Designing a nanobody against dephospho-CoA kinase

Target, dephospho-CoA kinase from Eubacteriales: MITVAITGGIGSGKSTVTEYLISLGFIVVDADAISRQMTAPAGDAIPYIREHFGSSYILEDGSMDREAMRALVYTDSKALKILEKGTTEAVIQRIDKIKSDALNSGFKVIFFDIPLLFEKNQQDNYDFVWLITADYNTRLKRVMLRDAIDKESIEKIMQVQKTDDFKKKEADIIISNDGTLDELYTSIDKILKNCSLL

Starting nanobody, numbered sequentially along the chain: DVQLVESGGGLVQPGGSLRLSCAASGDIFRTYEMGWYRQAPGKQRELVATIDKYGSINYADSVKGRFTISRDNAKNTVYLQMNSLRPEDTAVYYCNADWGYSILYSVEYWGQGTLVTVSS

The predicted pose of the binder on its target:
Amino acid sequence: MITVAITGGIGSGKSTVTEYLISLGFIVVDADAISRQMTAPAGDAIPYIREHFGSSYILEDGSMDREAMRALVYTDSKALKILEKGTTEAVIQRIDKIKSDALNSGFKVIFFDIPLLFEKNQQDNYDFVWLITADYNTRLKRVMLRDAIDKESIEKIMQVQKTDDFKKKEADIIISNDGTLDELYTSIDKILKNCSLL
Amino acid sequence: DVQLVESGGGLVQPGGSLRLSCAASGDIFRTYEMGWYRQAPGKQRELVATIDKYGSINYADSVKGRFTISRDNAKNTVYLQMNSLRPEDTAVYYCNADWGYSILYSVEYWGQGTLVTVSS
């Protein structure tokens, strides 16, 4: 089973790539959704959070207090490591289950959508990394025209993202999304054929 | 603002079926993970099922094989088909929409809930 992480900065058009892969019959997993599930009400990491951080970090609905946890780990690197260990172990077990189910169904590859892959230093957890890029003007136009995300939230995400130059050095495949949809789809088709994935 | 409205709850006998619906007030399914949670009297809220923006589904072990989550993007509606209902499935069922770039950067919405009662 081959694992591919797909990443890219906001406005790069990553969702267009993932939707195309789904239309071709591939499995795409939202890895951030899995991580959030671990700390949702009755999430697999909630007992770990309660044990290591205390009940003051558990909200009335049984979920982790994400705002309080973010404030803690921003200033306390030991707390961040503790949080990451428990949540990462839970995520890995869920991903292993997904891999097993996909293998039993005859799939050769799973794609994972991970917008902050490099920022979280998770690139080594996957067999291959695909980076979706677009120039600044193209990205800005896409965000302004298509997303119901306010400018302040966009700027916050961009401030925490590493540079494209860094990411290009670390990615296995770079897919430029500066042109038409047909050009993008042709690039993806070439990559899939070269990897014998169809 | 995203608004979620559940419907389809009611009284049903053991072994019966119900279909819950959750209508969203916007085109959110390209962005948000959708889910059903439930809370029985005196108990903590628990996961029932989720479906992410790509259609990947997760079920709680207690409902696997009996419940089916699905969605209709054209109607902005997520469904929970509940079969072979048991008294222990009695709860208020909540619809959830969740988005973010990790466990620390997220936005979530909850519906008001719909009551499901399973008794003879």

All structures and binding effects described here are computed estimates, and none has been checked by experiment.

1. What happens when the nanobody receives Asp52→Tyr and Tyr54→Phe in CDR2, with Ile103→Ser in CDR3? Prediction: The variant impairs binding, and no reliable pose emerges. In the starting design, Asp52 only brushes the target, while Tyr54 hydrogen-bonds to target Thr18 and Asp113, and Ile103 rests against target Ser35, Thr39, Leu83 and Thr87. Phenylalanine lacks the hydroxyl for those bonds and serine offers little nonpolar surface, but no single replacement can be blamed. The starting sequence remains the working design.

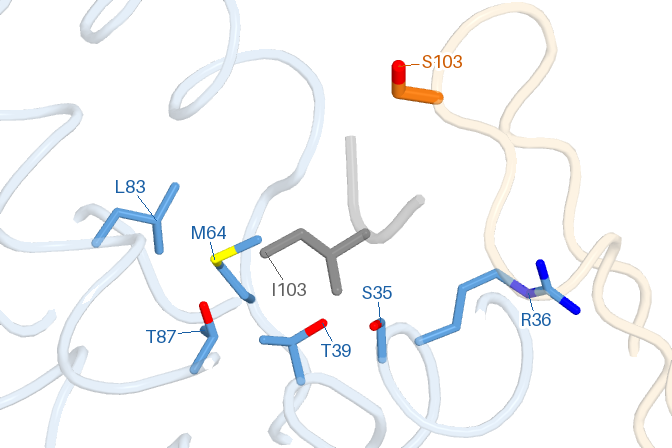
Ile103→Ser laid onto the earlier pose near target Ser35, Thr39, Leu83 and Thr87, with the old side chain gray, the new one orange and target residues blue. These views use one predicted model apiece and draw its polar contacts as dashes; the text follows the consensus of the predictions, so the two can differ.

2. How does the nanobody fare with Asp52→Ser, Tyr54→Lys and Tyr101→Asp? Prediction: Affinity falls, and the model cannot place the binder with confidence. Besides its hydrogen bonds, Tyr54 packs against a patch that includes target Ile22, Val28 and Val29, while Tyr101 in CDR3 lies on target Pro115, Leu116 and Ile157. Charged side chains may suit these nonpolar surfaces poorly, though the replacements are not tested separately.

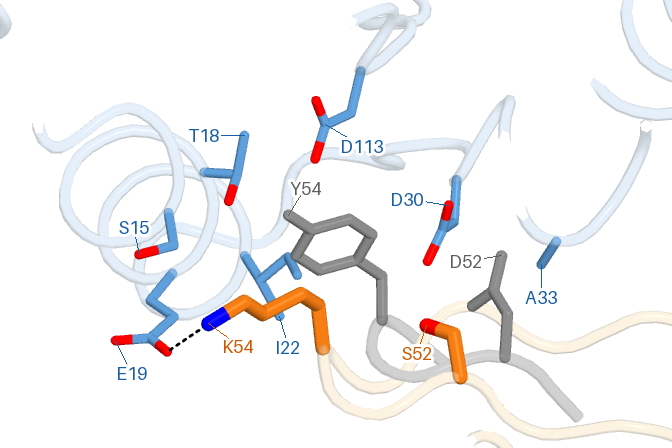
Tyr54→Lys and Asp52→Ser with target Thr18, Ile22, Asp30, Ala33 and Asp113.

3. What does Val107→Leu do in CDR3? Prediction: It is deleterious and leaves the pose uncertain. Val107 makes no lasting contact with the target, so the interface does not explain the result. Valine branches closer to the backbone than leucine and may help set the shape of the loop.

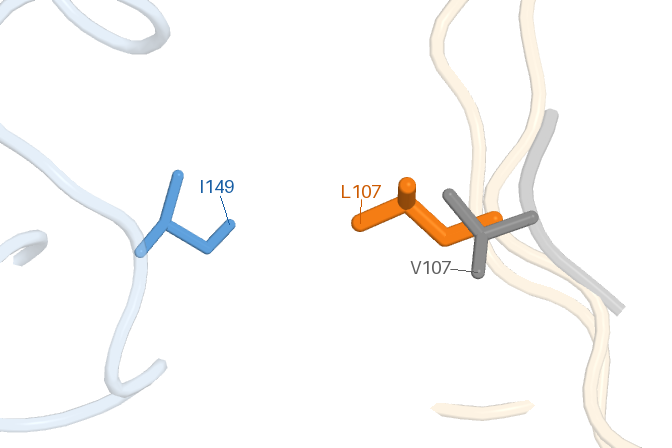
Val107→Leu with target Ile149.

4. What follows from combining Asp98→His, Gly100→Thr and Tyr105→Phe in CDR3? Prediction: Binding weakens, with no dependable model of the complex. Asp98 forms salt bridges with target Arg36 and Arg66, the backbone of Gly100 hydrogen-bonds to Arg36, and Tyr105 grazes target Arg70. Histidine removes the negative charge, and threonine restricts a backbone that glycine leaves flexible. Either could contribute to the loss.

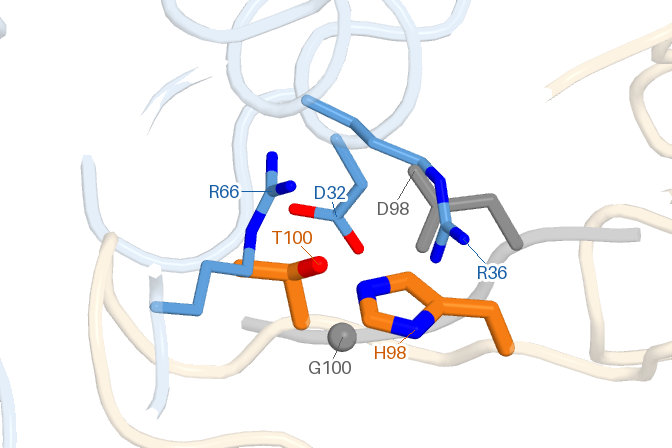
Asp98→His and Gly100→Thr with target Asp32, Arg36 and Arg66.

5. How does Tyr101→Leu affect the nanobody? Prediction: The replacement is neutral, and the working design stays unchanged. Leucine covers target Pro115, Leu116 and Ile157 just as tyrosine does, suggesting that neither the ring nor its hydroxyl is essential. Nearby, binder Leu104 gains packing on target Arg70, while binder Ile103 leaves target Thr39.

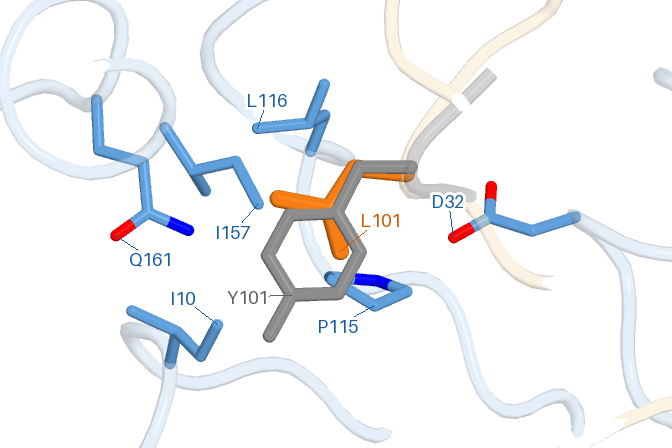
Tyr101→Leu with target Pro115, Leu116 and Ile157.

6. What is the effect of Asp52→Pro and Asn58→Ser in CDR2, together with Tyr105→Trp in CDR3? Prediction: The variant impairs binding and has no trustworthy pose. The original residues all touch the target only lightly: Asp52 at Asp30 and Ala33, Asn58 at Gln37 and Arg94, and Tyr105 at Arg70. Lost contacts therefore explain little. A rigid proline or bulky tryptophan might disturb the loops.

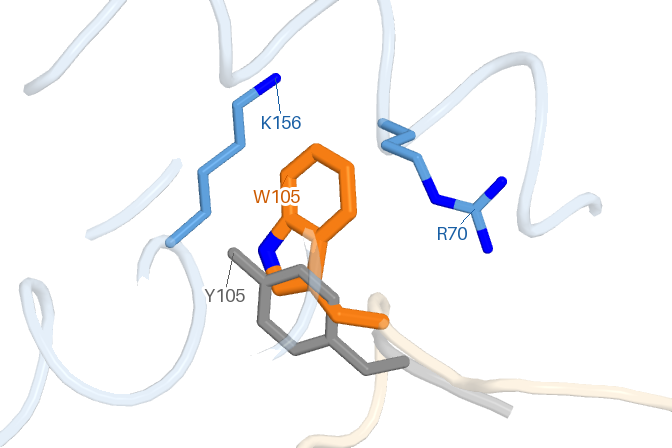
Tyr105→Trp with target Arg70 and Lys156.

7. What comes of Phe29→Leu and Thr31→Ser in CDR1, combined with Tyr101→Ala? Prediction: Affinity rises sharply, and this variant becomes the working design. Position 29 has no steady target contact before or after, but Ser31 gains a hydrogen bond to target Asp147. Ala101 gives up the tyrosine's packing on target Pro115, Leu116 and Ile157 and only skims Asp32 and Lys120.

The binder also shifts on the target. Its Glu33 trades a hydrogen bond with target Gln37 for a salt bridge with Arg36, and framework Gln44 hydrogen-bonds to the backbone of target Glu60. The benefit may come from this new seating, but it cannot be assigned to any one replacement.

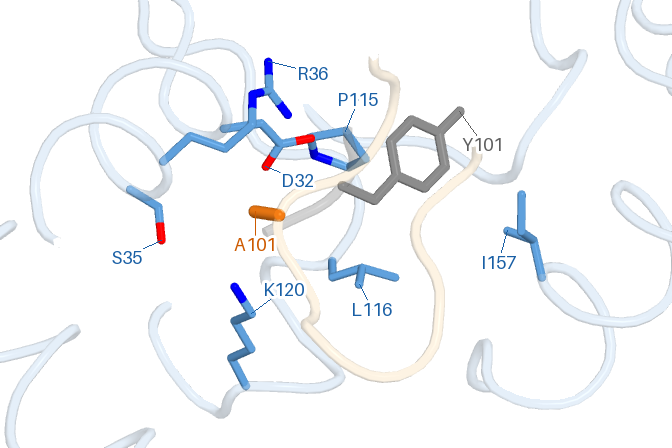
Tyr101→Ala with target Asp32, Pro115, Leu116, Lys120 and Ile157.

8. How does Val107→Leu behave in the new working design? Prediction: It strongly impairs binding, and the pose becomes unreliable. Val107 now sits lightly against target Ser153 and Ile157, too little contact to account for such a loss. Since leucine is unfavorable in both backgrounds, an effect on CDR3 shape is plausible.

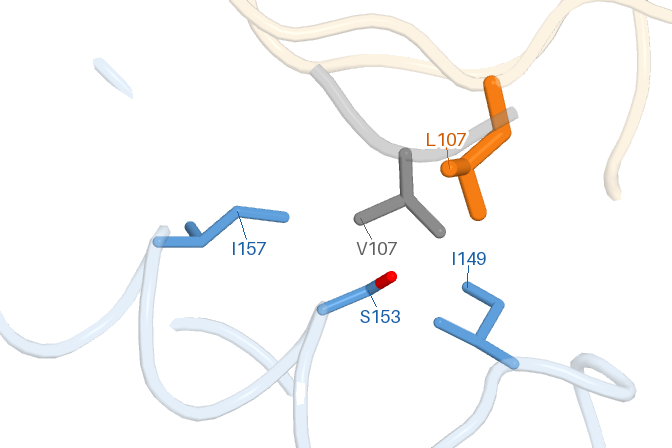
Val107→Leu with target Ile149, Ser153 and Ile157.

9. What happens with Glu33→His in CDR1? Prediction: Affinity falls. Glu33 packs against target Arg36 and pairs with its charge, whereas histidine packs on target Ala33 and Gln37 and hydrogen-bonds to the latter. The binder moves, losing the salt bridge from its Arg30 to target Glu19 and the bond from its Gln44 to target Glu60. New contacts, including framework packing on target Pro41, apparently do not compensate.

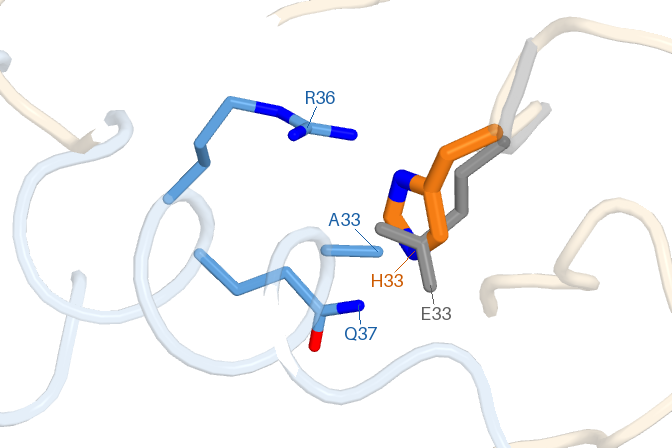
Glu33→His with target Ala33, Arg36 and Gln37, the old binder laid onto the new pose.

10. What does Glu33→Pro do at the same position? Prediction: It is strongly deleterious. Proline packs only on target Ala33 and cannot form the salt bridge to Arg36. The pose shifts, and the links from binder Arg30 to target Glu19 and from binder Gln44 to target Glu60 disappear. Backbone restriction by proline may add to the cost of losing the charge.

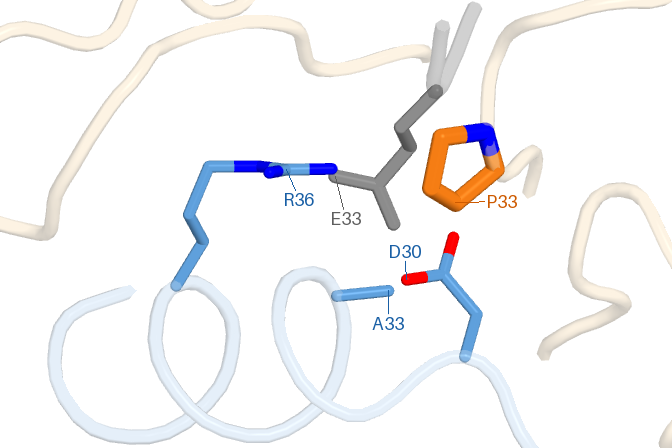
Glu33→Pro with target Asp30, Ala33 and Arg36.

11. How does the nanobody respond to Tyr109→Met at the end of CDR3? Prediction: Affinity drops steeply, and no convincing pose is found. Tyr109 makes only glancing contact with target Ala148, Ile149 and Asp150, which does not explain the size of the effect. Its ring may support the base of the loop in a way that flexible methionine cannot.

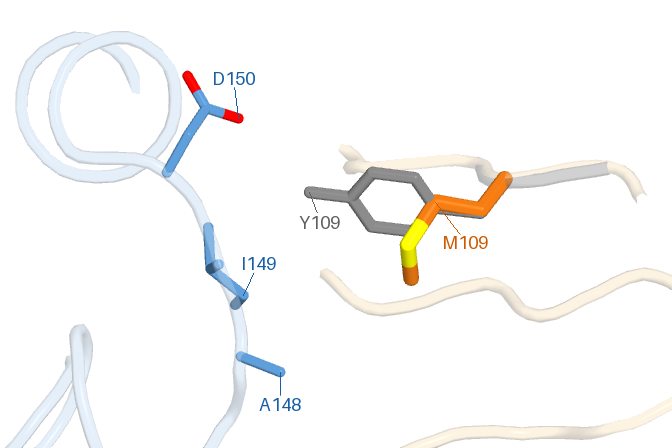
Tyr109→Met laid onto the earlier pose beside target Ala148, Ile149 and Asp150.

12. What is the result of Glu33→Lys? Prediction: Binding is greatly impaired. Lysine packs on target Ala33 and hydrogen-bonds to Gln37, but it puts a positive charge where glutamate paired with target Arg36. The binder shifts, losing its Arg30 salt bridge to target Glu19 and framework packing on target Pro41 and Asp61. As with histidine, a bond to Gln37 seems a poor substitute for the charge pair.

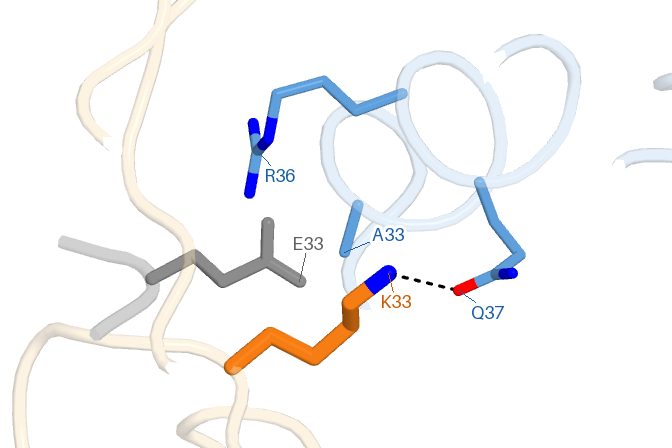
Glu33→Lys with target Ala33, Arg36 and Gln37.

13. What does Trp99→Tyr change in CDR3? Prediction: It improves binding and joins the working design. Tryptophan packs on target Ile10 and Ile157, while tyrosine lies against Ile149 instead. Framework Gln44 also gains packing on target Leu59. The smaller ring may let the binder settle more comfortably, although the contacts do not establish a cause.

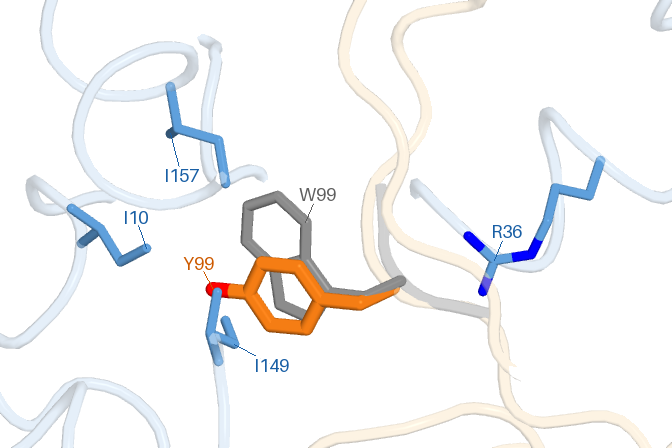
Trp99→Tyr with target Ile10, Arg36, Ile149 and Ile157.

14. How does Glu33→Val fare in this background? Prediction: Affinity falls sharply, and the binder's placement is uncertain. Glu33 packs on target Ala33 and Arg36 and keeps its salt bridge to the arginine. Valine is short and uncharged. Every replacement tried here removes the negative charge and lowers predicted affinity, which points to that charge as the important feature.

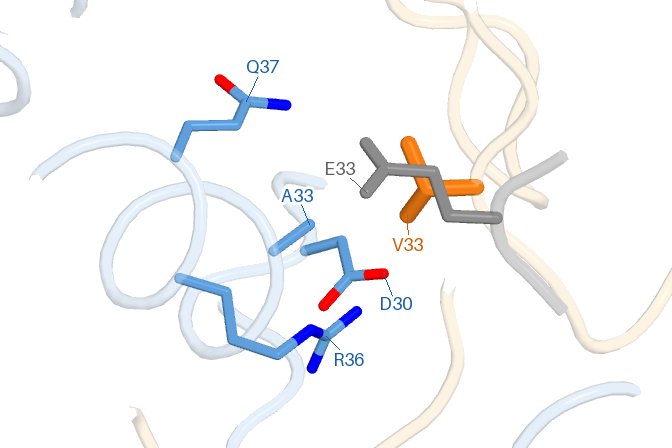
Glu33→Val with target Ala33, Arg36 and Gln37.

15. What is the effect of Asp98→Glu in CDR3? Prediction: The replacement is beneficial and is carried into the working design. Both acids pack on target Arg36 and form a salt bridge with Arg66. Meanwhile, binder Tyr99 loses its packing on target Ile149, and binder Ser106 its hydrogen bond to target Arg70. No new contact explains the gain, but the longer glutamate may reach Arg66 with less strain.

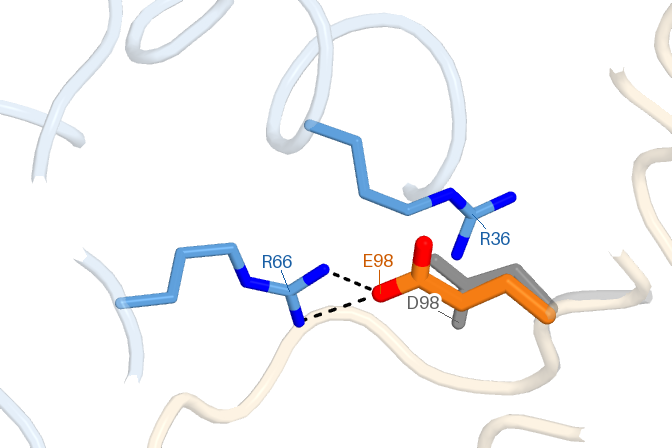
Asp98→Glu with target Arg36 and Arg66.

16. What happens when Lys53→Asn in CDR2 accompanies Tyr99→Glu and Ile103→His? Prediction: The combination severely impairs binding and yields no reliable pose. Lys53 forms a salt bridge with target Asp113, despite lying near the positive Lys14. Ile103 packs on target Arg66, Arg70 and Leu83, with a backbone hydrogen bond to Arg70, while Tyr99 just brushes target Arg36. Losing the lysine's charge or the isoleucine's nonpolar fit could matter, but their shares are unknown.

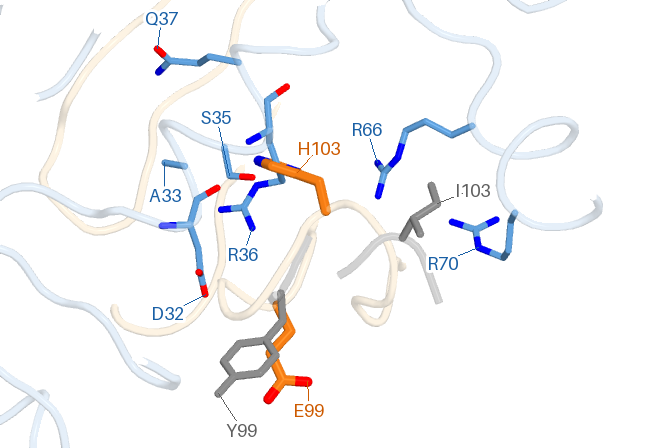
Ile103→His and Tyr99→Glu laid onto the earlier pose near target Arg36, Arg66 and Arg70.

17. What does Ser106→Trp do in CDR3? Prediction: Affinity falls substantially. Serine hydrogen-bonds to target Arg66, whereas tryptophan only packs against it. Binder Glu98 gains a salt bridge to target Arg36, but packing is lost between binder Ile103 and target Arg66, binder Asp52 and target Ala33, and binder Gln44 and target Leu59. The large ring probably crowds a site better suited to a small polar group.

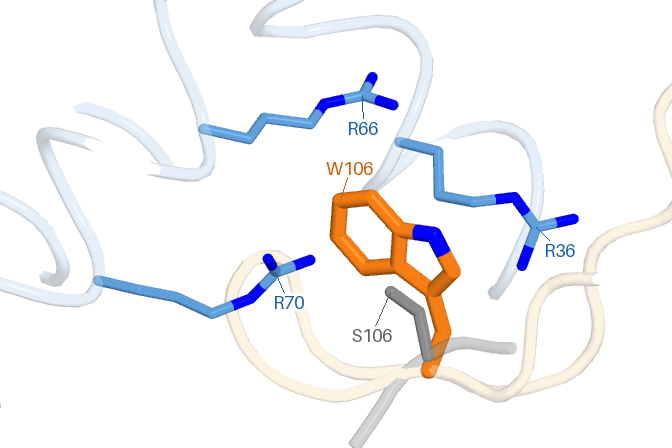
Ser106→Trp with target Arg36, Arg66 and Arg70.

The best design overall is the variant from step 15, which carries Phe29→Leu, Thr31→Ser, Asp98→Glu, Trp99→Tyr and Tyr101→Ala. Its interface is modeled with confidence, and it is predicted to bind far better than the starting nanobody.

Final nanobody: DVQLVESGGGLVQPGGSLRLSCAASGDILRSYEMGWYRQAPGKQRELVATIDKYGSINYADSVKGRFTISRDNAKNTVYLQMNSLRPEDTAVYYCNAEYGASILYSVEYWGQGTLVTVSS

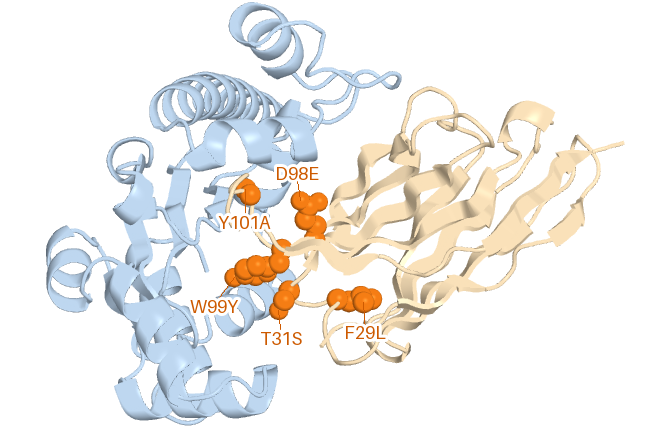
The final complex, with the target pale blue, the binder pale orange and side chains that differ from the start shown as orange spheres.

Against this target, the predictions favor acidic side chains facing the helical arginines. Binder Glu33 pairs with target Arg36, Glu98 with Arg66, and Glu108 with Arg66 and Arg70. The evidence is strongest for glutamate at position 33, and glutamate is preferred to aspartate at 98. Small, polar Ser106 adds a hydrogen bond to target Arg66, as does the Gly100 backbone to Arg36.

Other modeled contacts are worth preserving, though they were not tested singly. Binder Arg30 and Lys53 supply positive charge to target Glu19 and Asp113. Binder Tyr54 combines ring packing on target Ile22, Val28 and Val29 with hydrogen bonds to Thr18 and Asp113. Nonpolar Ile103 covers target Leu83, and Leu104 covers Val73, Tyr74 and Leu80. Framework Gln44, Glu46 and Leu47 rest on target loop residues Pro41 and Leu59 to Asp61.

More bulk is not reliably favored: tyrosine is preferred to tryptophan at binder position 99, and alanine at 101 belongs to the most beneficial combination. The predictions argue against removing the negative charge at 33, placing a large ring at 106, or introducing Val107→Leu or Tyr109→Met, even though these last two positions make little contact with the target.